# Reshaping a nanobody against AMP nucleosidase

We begin with a nanobody of 116 residues, modelled against a patch of helices and loops on a bacterial AMP nucleosidase. All three of its binding loops, the CDRs, meet the target, and so does part of its framework.

The target sequence is: MSVVITVFGSGRVREEDALYRGAMRFGQLLGAAGFGIATGGYSGVMEAVLRGAALYPVRRIGVVTAALSARPANPYVDELVTVHSYIERLQKLVEIGVAYILFPGGTGTLLELFAVWALRERNLLPDKPIICVGQGWQPLLQAVVEAFPEAGASRHLVRVVETPEQAFEELRQAMRRLGWTGEGARTSETLNPSKGLDDEGTMA

The starting design is: QVQLVESGGGLVQPRGSLRLSCAASGFTIDNGVMSWYRQAPGKEREMVSTIIILHDVKNYSDSVKGRFTISRDNAKNTVYLHMNSLKPEDTAVYYCNAPYDLDPPWGQGTQVTVSS

Modelled complex:
């Protein structure tokens, strides 16, 4: 049973942009580690992260609604979830993921951040990690807390990192603290050294 | 100018062992994601194993868990697939891959044949 990570971000970046390539890199890391991915199913970061995971046998979920766009889901979606409203789409994305990774984006991405932040603050979600990745997040969150000091009491619920690799490490550490191994525990009873080589992989 | 060169394939008896090598050039594997895939005749290419080298995170398909181990030697810029308890179903061309840009090419691979 694969664990699913919800990823949010800009719907407008193109494959030439650094943000698109960073999201694609993050998708590669998630896919290689065996994590499924849920996104809003359209373009930009939503496409890039699924594209990065497409070579790996993991779930690539797109949650879409005609209320937002009549366009088809991006071609890297392999499991389509259709809902009837914009808010229902957000709700489904929040429900599917055990963690939330946010790349830079527009007001839709900000809505997604504040939704999971507020729900965690009020104990309406389990301790699901919230990790913002990339430029712009730190000064934005600083400005939010300065303008609205009540947000400061729960600011620690949102982690900010700069790179996809840092986001992956932060995710791994958070998942371990919550009791998810992330690695196949099983292989087992695999200490059969047919060639006498050290086994670096599976749990011995 | 990125190249991945697979080697170490051959003919082996059931329950036998092989070690495949993937030598990388044009980039260092130190922070990379390296993977092994295989393609049996008439089947689509499938993932066998991956390693996220910086974090030493390894993953295996269900069909090879407990029998195959992925490893690396950063000094030789090389990734290995140690295959034990081989079965006729493991017969395939094995490819390594390092997805780092939009559409990296596949090499020629190395043939593994498990007789039966």

Numbering runs sequentially along each chain and follows no antibody scheme. In CDR1, Asn31 makes a backbone hydrogen bond to target Arg25. In CDR2, Ile52 nestles against target Leu29, Ala32, Ala33 and Phe168. In CDR3, Pro99 rests on target Gln28, while Leu102 reaches target Glu15 and Arg51. The framework adds Tyr37 and Met47, which meet target Leu55 and Pro57 respectively.

Every structure and change in binding we discuss is a computational prediction, not an experimental observation.

## Step 1: V33I

Our first mutation, V33I in CDR1, is predicted to be advantageous. Valine only grazes target Arg25, Leu29, Ala32 and Tyr56, whereas isoleucine settles against target Arg25, Gln28 and Leu29. The extra carbon probably fills a small gap beside the helix. This variant becomes the current lead.

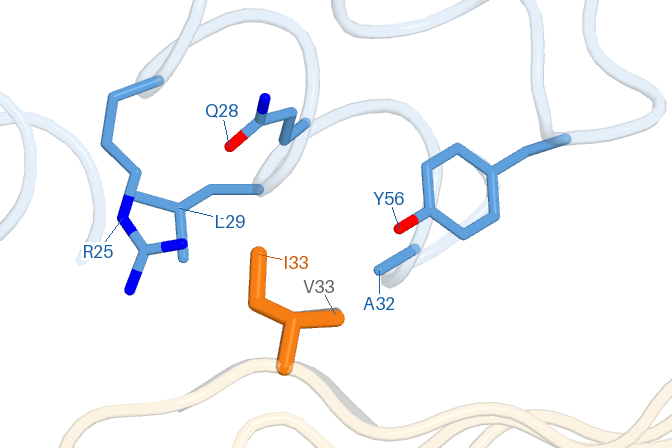
V33I is shown with the old side chain in gray, the new one in orange, and target Arg25, Gln28, Leu29, Ala32 and Tyr56 in blue. These views use one predicted model apiece and draw its polar contacts as dashes; only those that persist from model to model count as bonds in the text.

## Step 2: P99F

In CDR3, P99F is predicted to be damaging. Proline rests on target Gln28. Phenylalanine keeps that contact, reaches target Leu55 and Tyr56, and makes a backbone hydrogen bond to target Arg25. Binder Trp106 also picks up target Leu55. These gains do not explain the result, though the loop may miss proline's rigidity. We keep Pro99.

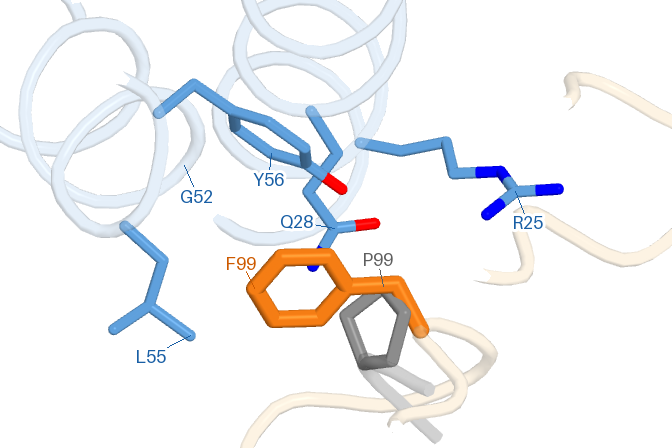
P99F is shown with target Arg25, Gln28, Gly52, Leu55 and Tyr56.

## Step 3: P99H

A more polar ring at the same position, P99H, is also predicted to be damaging. Histidine makes the contacts phenylalanine makes and adds a hydrogen bond to target Tyr56, while binder His55 loses its hydrogen bond to target Glu169. Both rings touch more than proline yet fare worse, which suggests that loop shape matters here. Proline stays.

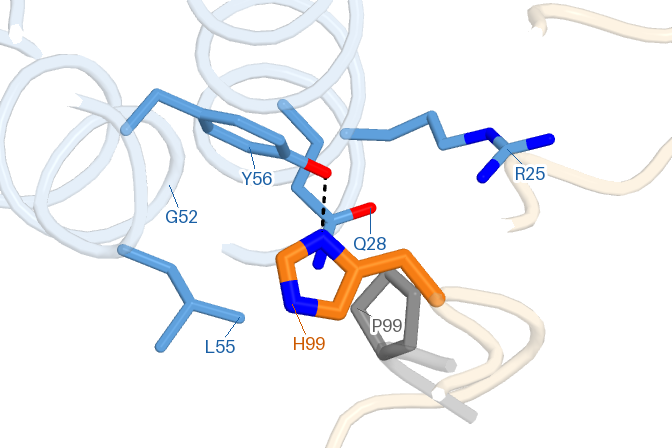
P99H is shown with target Arg25, Gln28, Gly52, Leu55 and Tyr56.

## Step 4: S35F and V57H

Together, S35F in CDR1 and V57H in CDR2 are predicted to be severely damaging. In the current lead, Ser35 brushes target Tyr56 and Val57 lies against target Arg172. The variant cannot be placed reliably on the target. Either ring might crowd the interface, but we cannot separate their effects, and we keep neither.

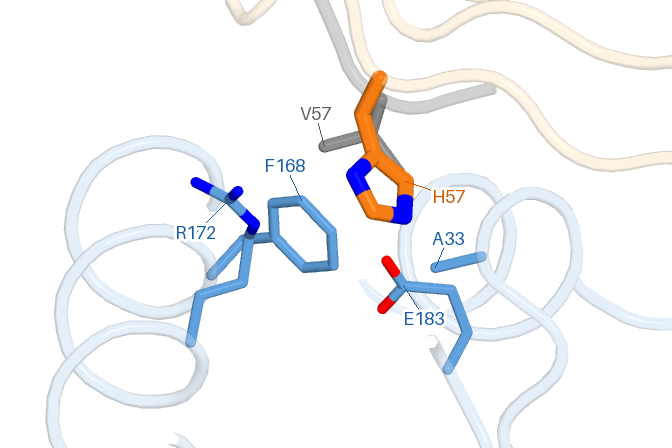
V57H is laid onto the earlier design's pose, beside target Ala33, Phe168, Arg172 and Glu183.

## Step 5: I33F

Back in CDR1, I33F is predicted to be highly damaging. Isoleucine fits against target Arg25, Gln28 and Leu29, but with phenylalanine no dependable binding arrangement emerges. The space seems too tight for a rigid ring, so Ile33 remains.

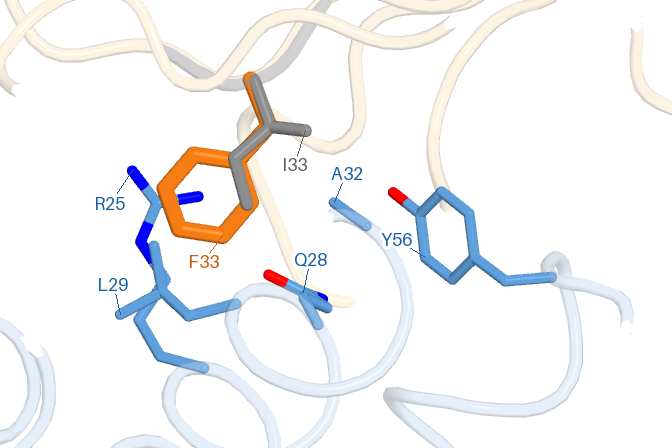
I33F is laid onto the earlier design's pose, among target Arg25, Gln28, Leu29, Ala32 and Tyr56.

## Step 6: G32W and T50M

Pairing G32W in CDR1 with T50M in CDR2 is predicted to be strongly damaging. Beforehand, Gly32 just skims target Arg25 and Thr50 sits on target Ala32. Afterwards, the binder's position is uncertain. Added bulk or the loss of glycine's backbone freedom could be responsible. Both mutations are dropped.

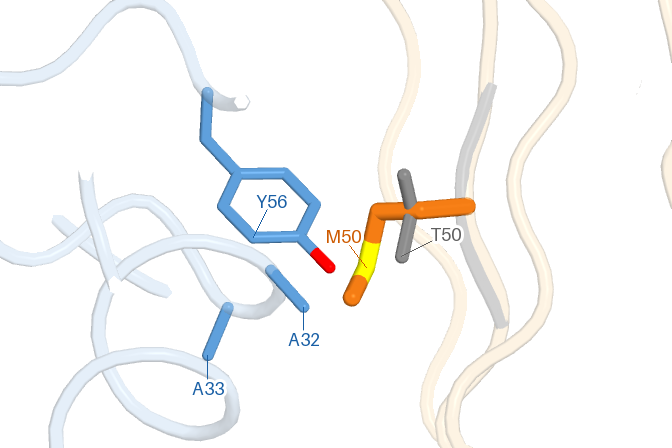
T50M is laid onto the earlier design's pose, near target Ala32, Ala33 and Tyr56.

## Step 7: P104T

The CDR3 mutation P104T is predicted to be advantageous. This proline has no lasting contact with the target, whereas threonine, with its small branched side chain, leans on target Leu55. Binder Asp101 also gains a salt bridge to target Arg21. In exchange, binder Tyr37 loses its packing against target Leu55, and binder His55 its hydrogen bond to target Glu169. Removing this proline may let the loop settle more comfortably. We carry Thr104 forward alongside Ile33.

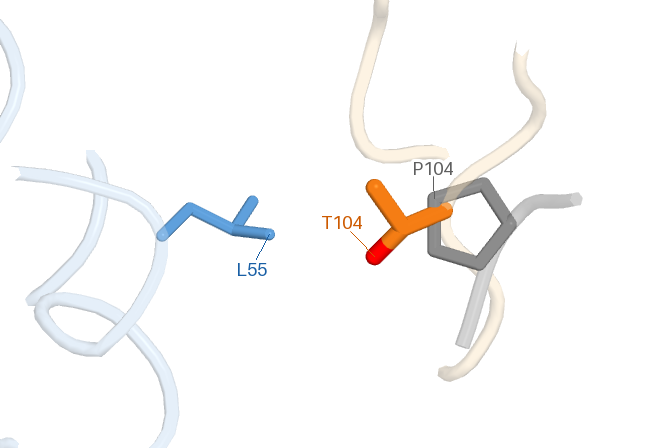
P104T is shown beside target Leu55, with the old binder laid onto the new pose.

## Step 8: I33W

I33W is predicted to be severely damaging. Isoleucine's fit against target Arg25, Gln28 and Leu29 gives way to a complex too uncertain to interpret. Tryptophan is even larger than phenylalanine, so crowding is again the likely cause. The current lead stands.

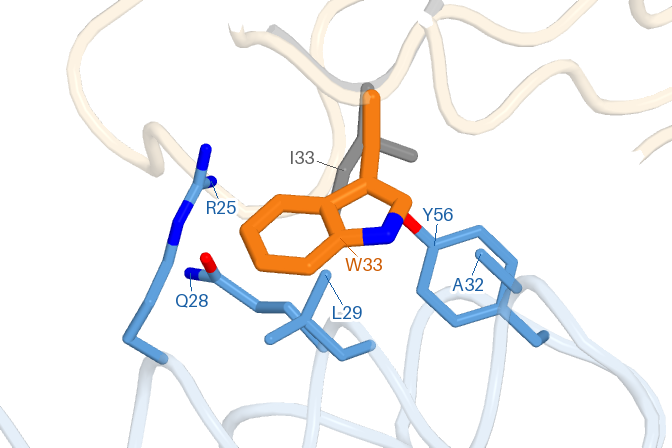
I33W is laid onto the earlier design's pose, among target Arg25, Gln28, Leu29, Ala32 and Tyr56.

## Step 9: L102Y

Next comes L102Y in CDR3, which is predicted to be highly damaging. Leucine lies against target Glu15 and Arg21, but tyrosine finds no stable partner and the binder shifts. Binder Pro99 comes off target Gln28, binder Thr104 comes off target Leu55, and the salt bridge to target Arg21 disappears. Leucine may suit the carbon stems of those charged side chains and so steady the whole loop. We keep it.

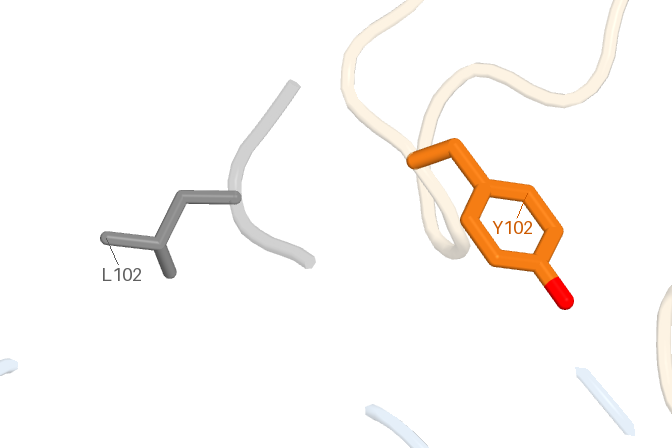
L102Y is shown with the old binder laid onto the new pose and no target residue close enough to draw.

## Step 10: N31S and V57E

The combination of N31S and V57E is predicted to be strongly damaging. It alters both the binder residue whose backbone bonds to target Arg25 and the valine resting on target Arg172, and it leaves no trustworthy pose. Glutamate might seem a natural partner for arginine, but burying a charge can be costly. We cannot assign the loss to either mutation, and both are set aside.

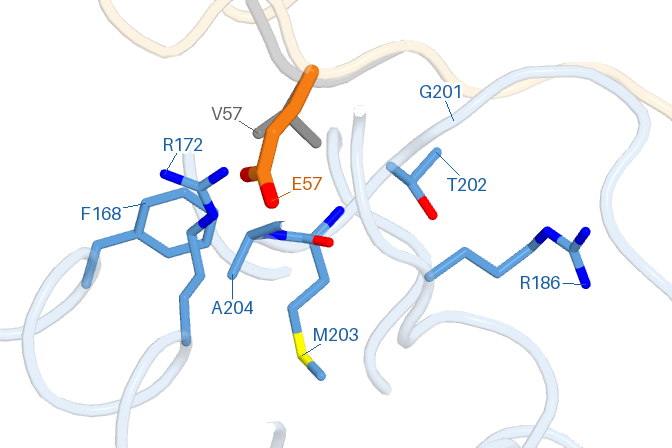
V57E is laid onto the earlier design's pose, with target residues including Phe168, Arg172 and Arg186.

## Step 11: N31P

N31P is predicted to be damaging. The backbone hydrogen bond to target Arg25 vanishes, and proline makes no steady contact, perhaps because its ring reshapes CDR1. As the binder shifts, its Ile33, Pro99 and Thr104 lose their packing against target Arg25, Gln28 and Leu55 respectively. New hydrogen bonds to target Glu169 and Gln28, and contact between binder Tyr100 and target Arg25, apparently fail to compensate. Asn31 stays.

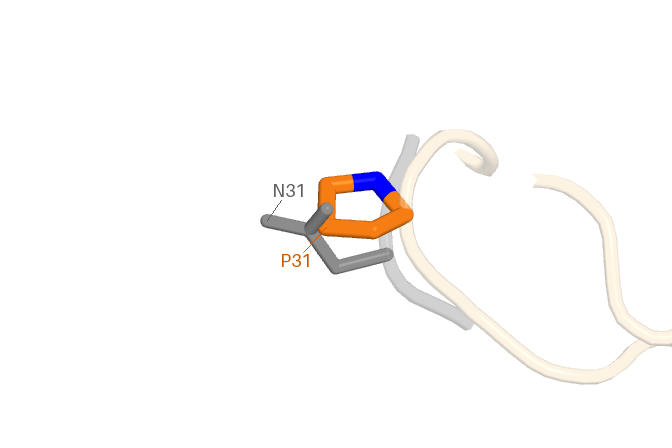
N31P is shown with no target residue close enough to draw.

## Step 12: K58T and D101G

Together, K58T in CDR2 and D101G in CDR3 are predicted to be advantageous. Lys58 has no steady target contact, and threonine only grazes target Glu183. Glycine gives up aspartate's salt bridge to target Arg21 and lightly touches target Met24 and Gln28. The binder shifts, however, and its His55 now lies against target Glu165 and hydrogen-bonds to that residue's backbone. Better overall seating may outweigh the salt bridge, though neither mutation can take the credit alone. Both join the current lead.

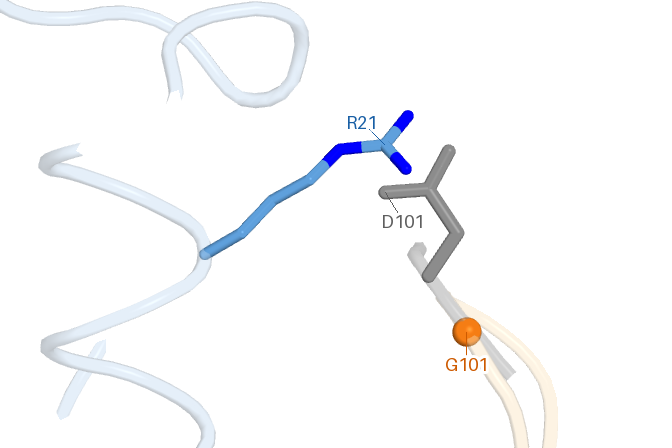
D101G is shown beside target Arg21.

## Step 13: N31W and G101T

N31W with G101T is predicted to be severely damaging. In the current lead, Asn31 bonds through its backbone to target Arg25, and Gly101 brushes target Met24 and Gln28. The variant has no reliable placement. Tryptophan's bulk, a stiffer CDR3, or both could be at fault, and we keep neither mutation.

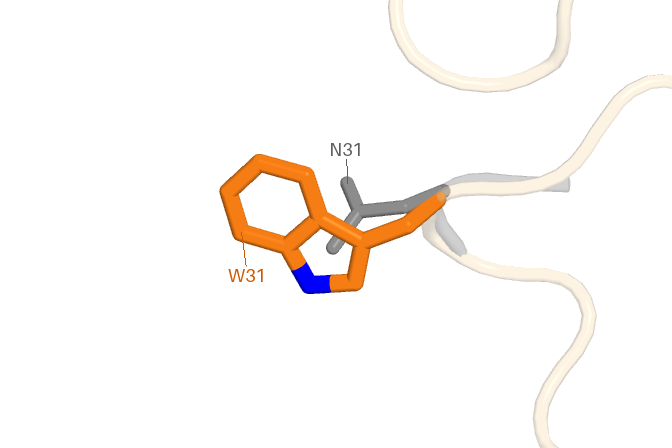
N31W is laid onto the earlier design's pose, with no target residue close enough to draw.

## Step 14: T58V

T58V is predicted to be tolerated, leaving the design about level. Valine, like the similarly shaped threonine, only skims target Glu183, so the hydroxyl seems to matter little. The current lead keeps Thr58.

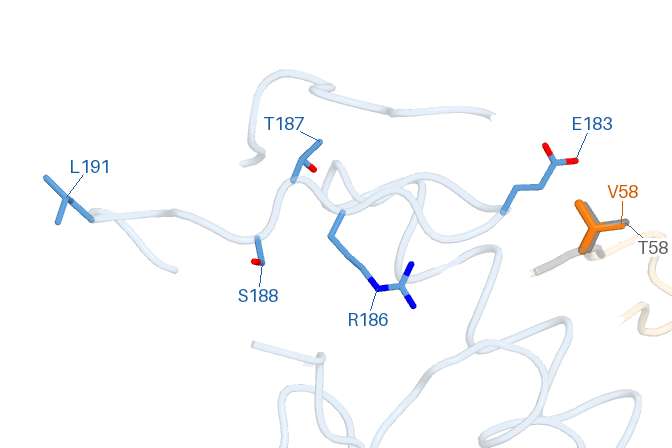
T58V is shown with target Glu183, Arg186, Thr187, Ser188 and Leu191.

## Step 15: I33Y

I33Y is predicted to be highly damaging. Where isoleucine tucks against target Arg25, Gln28 and Leu29, tyrosine yields no convincing complex. As with phenylalanine and tryptophan, the ring is probably too large. Ile33 stays.

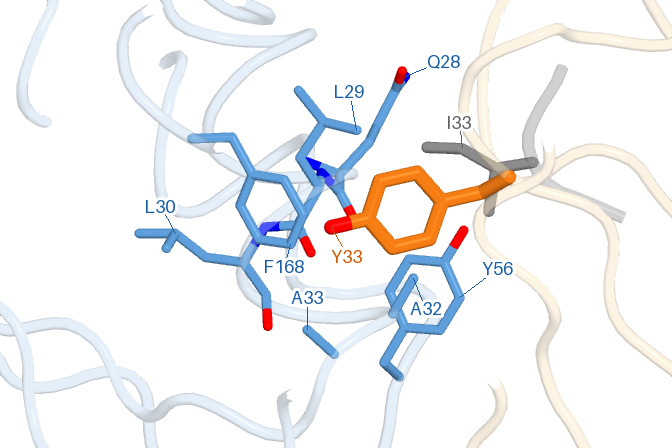
I33Y is laid onto the earlier design's pose, with target residues including Gln28, Leu29, Ala32, Tyr56 and Phe168.

## The design with V33I, K58T, D101G and P104T

The best design overall carries these four mutations. It is predicted to be far better than the start, and its interface is modelled with confidence.

Its sequence is: QVQLVESGGGLVQPRGSLRLSCAASGFTIDNGIMSWYRQAPGKEREMVSTIIILHDVTNYSDSVKGRFTISRDNAKNTVYLHMNSLKPEDTAVYYCNAPYGLDTPWGQGTQVTVSS

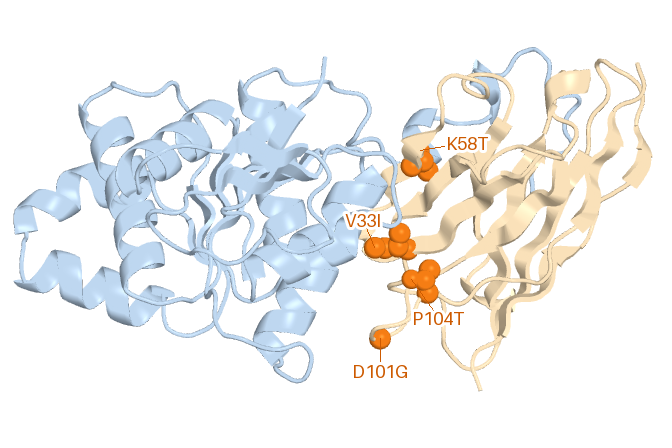
The whole final complex shows the target in pale blue, the binder in pale orange, and the side chains that differ from the start as orange spheres.

So what does this target want from a binder? Along the target helix bearing Arg25 and Ala32, the predictions favor compact, branched side chains: the binder's Ile33, together with its original Thr50 and Ile52. Binder His55 and Val57 cover the target helix bearing Glu165 and Arg172, while binder Tyr37, Asn97, Pro99, Thr104 and Trp106 gather around target Leu55.

In the binder's loops, the predictions favor Asn31 with its backbone hydrogen bond, a rigid proline at 99, an aliphatic leucine at 102 and a small threonine at 104. Gly101 is favored in company with threonine or valine at 58.

They disfavor aromatic rings at binder positions 33 and 99, tyrosine at 102 and proline at 31. The other unfavorable substitutions come only in pairs, so those warnings are less specific. On this surface, the predictions appear to favor a snug fit and suitable loop shape over simply adding contacts.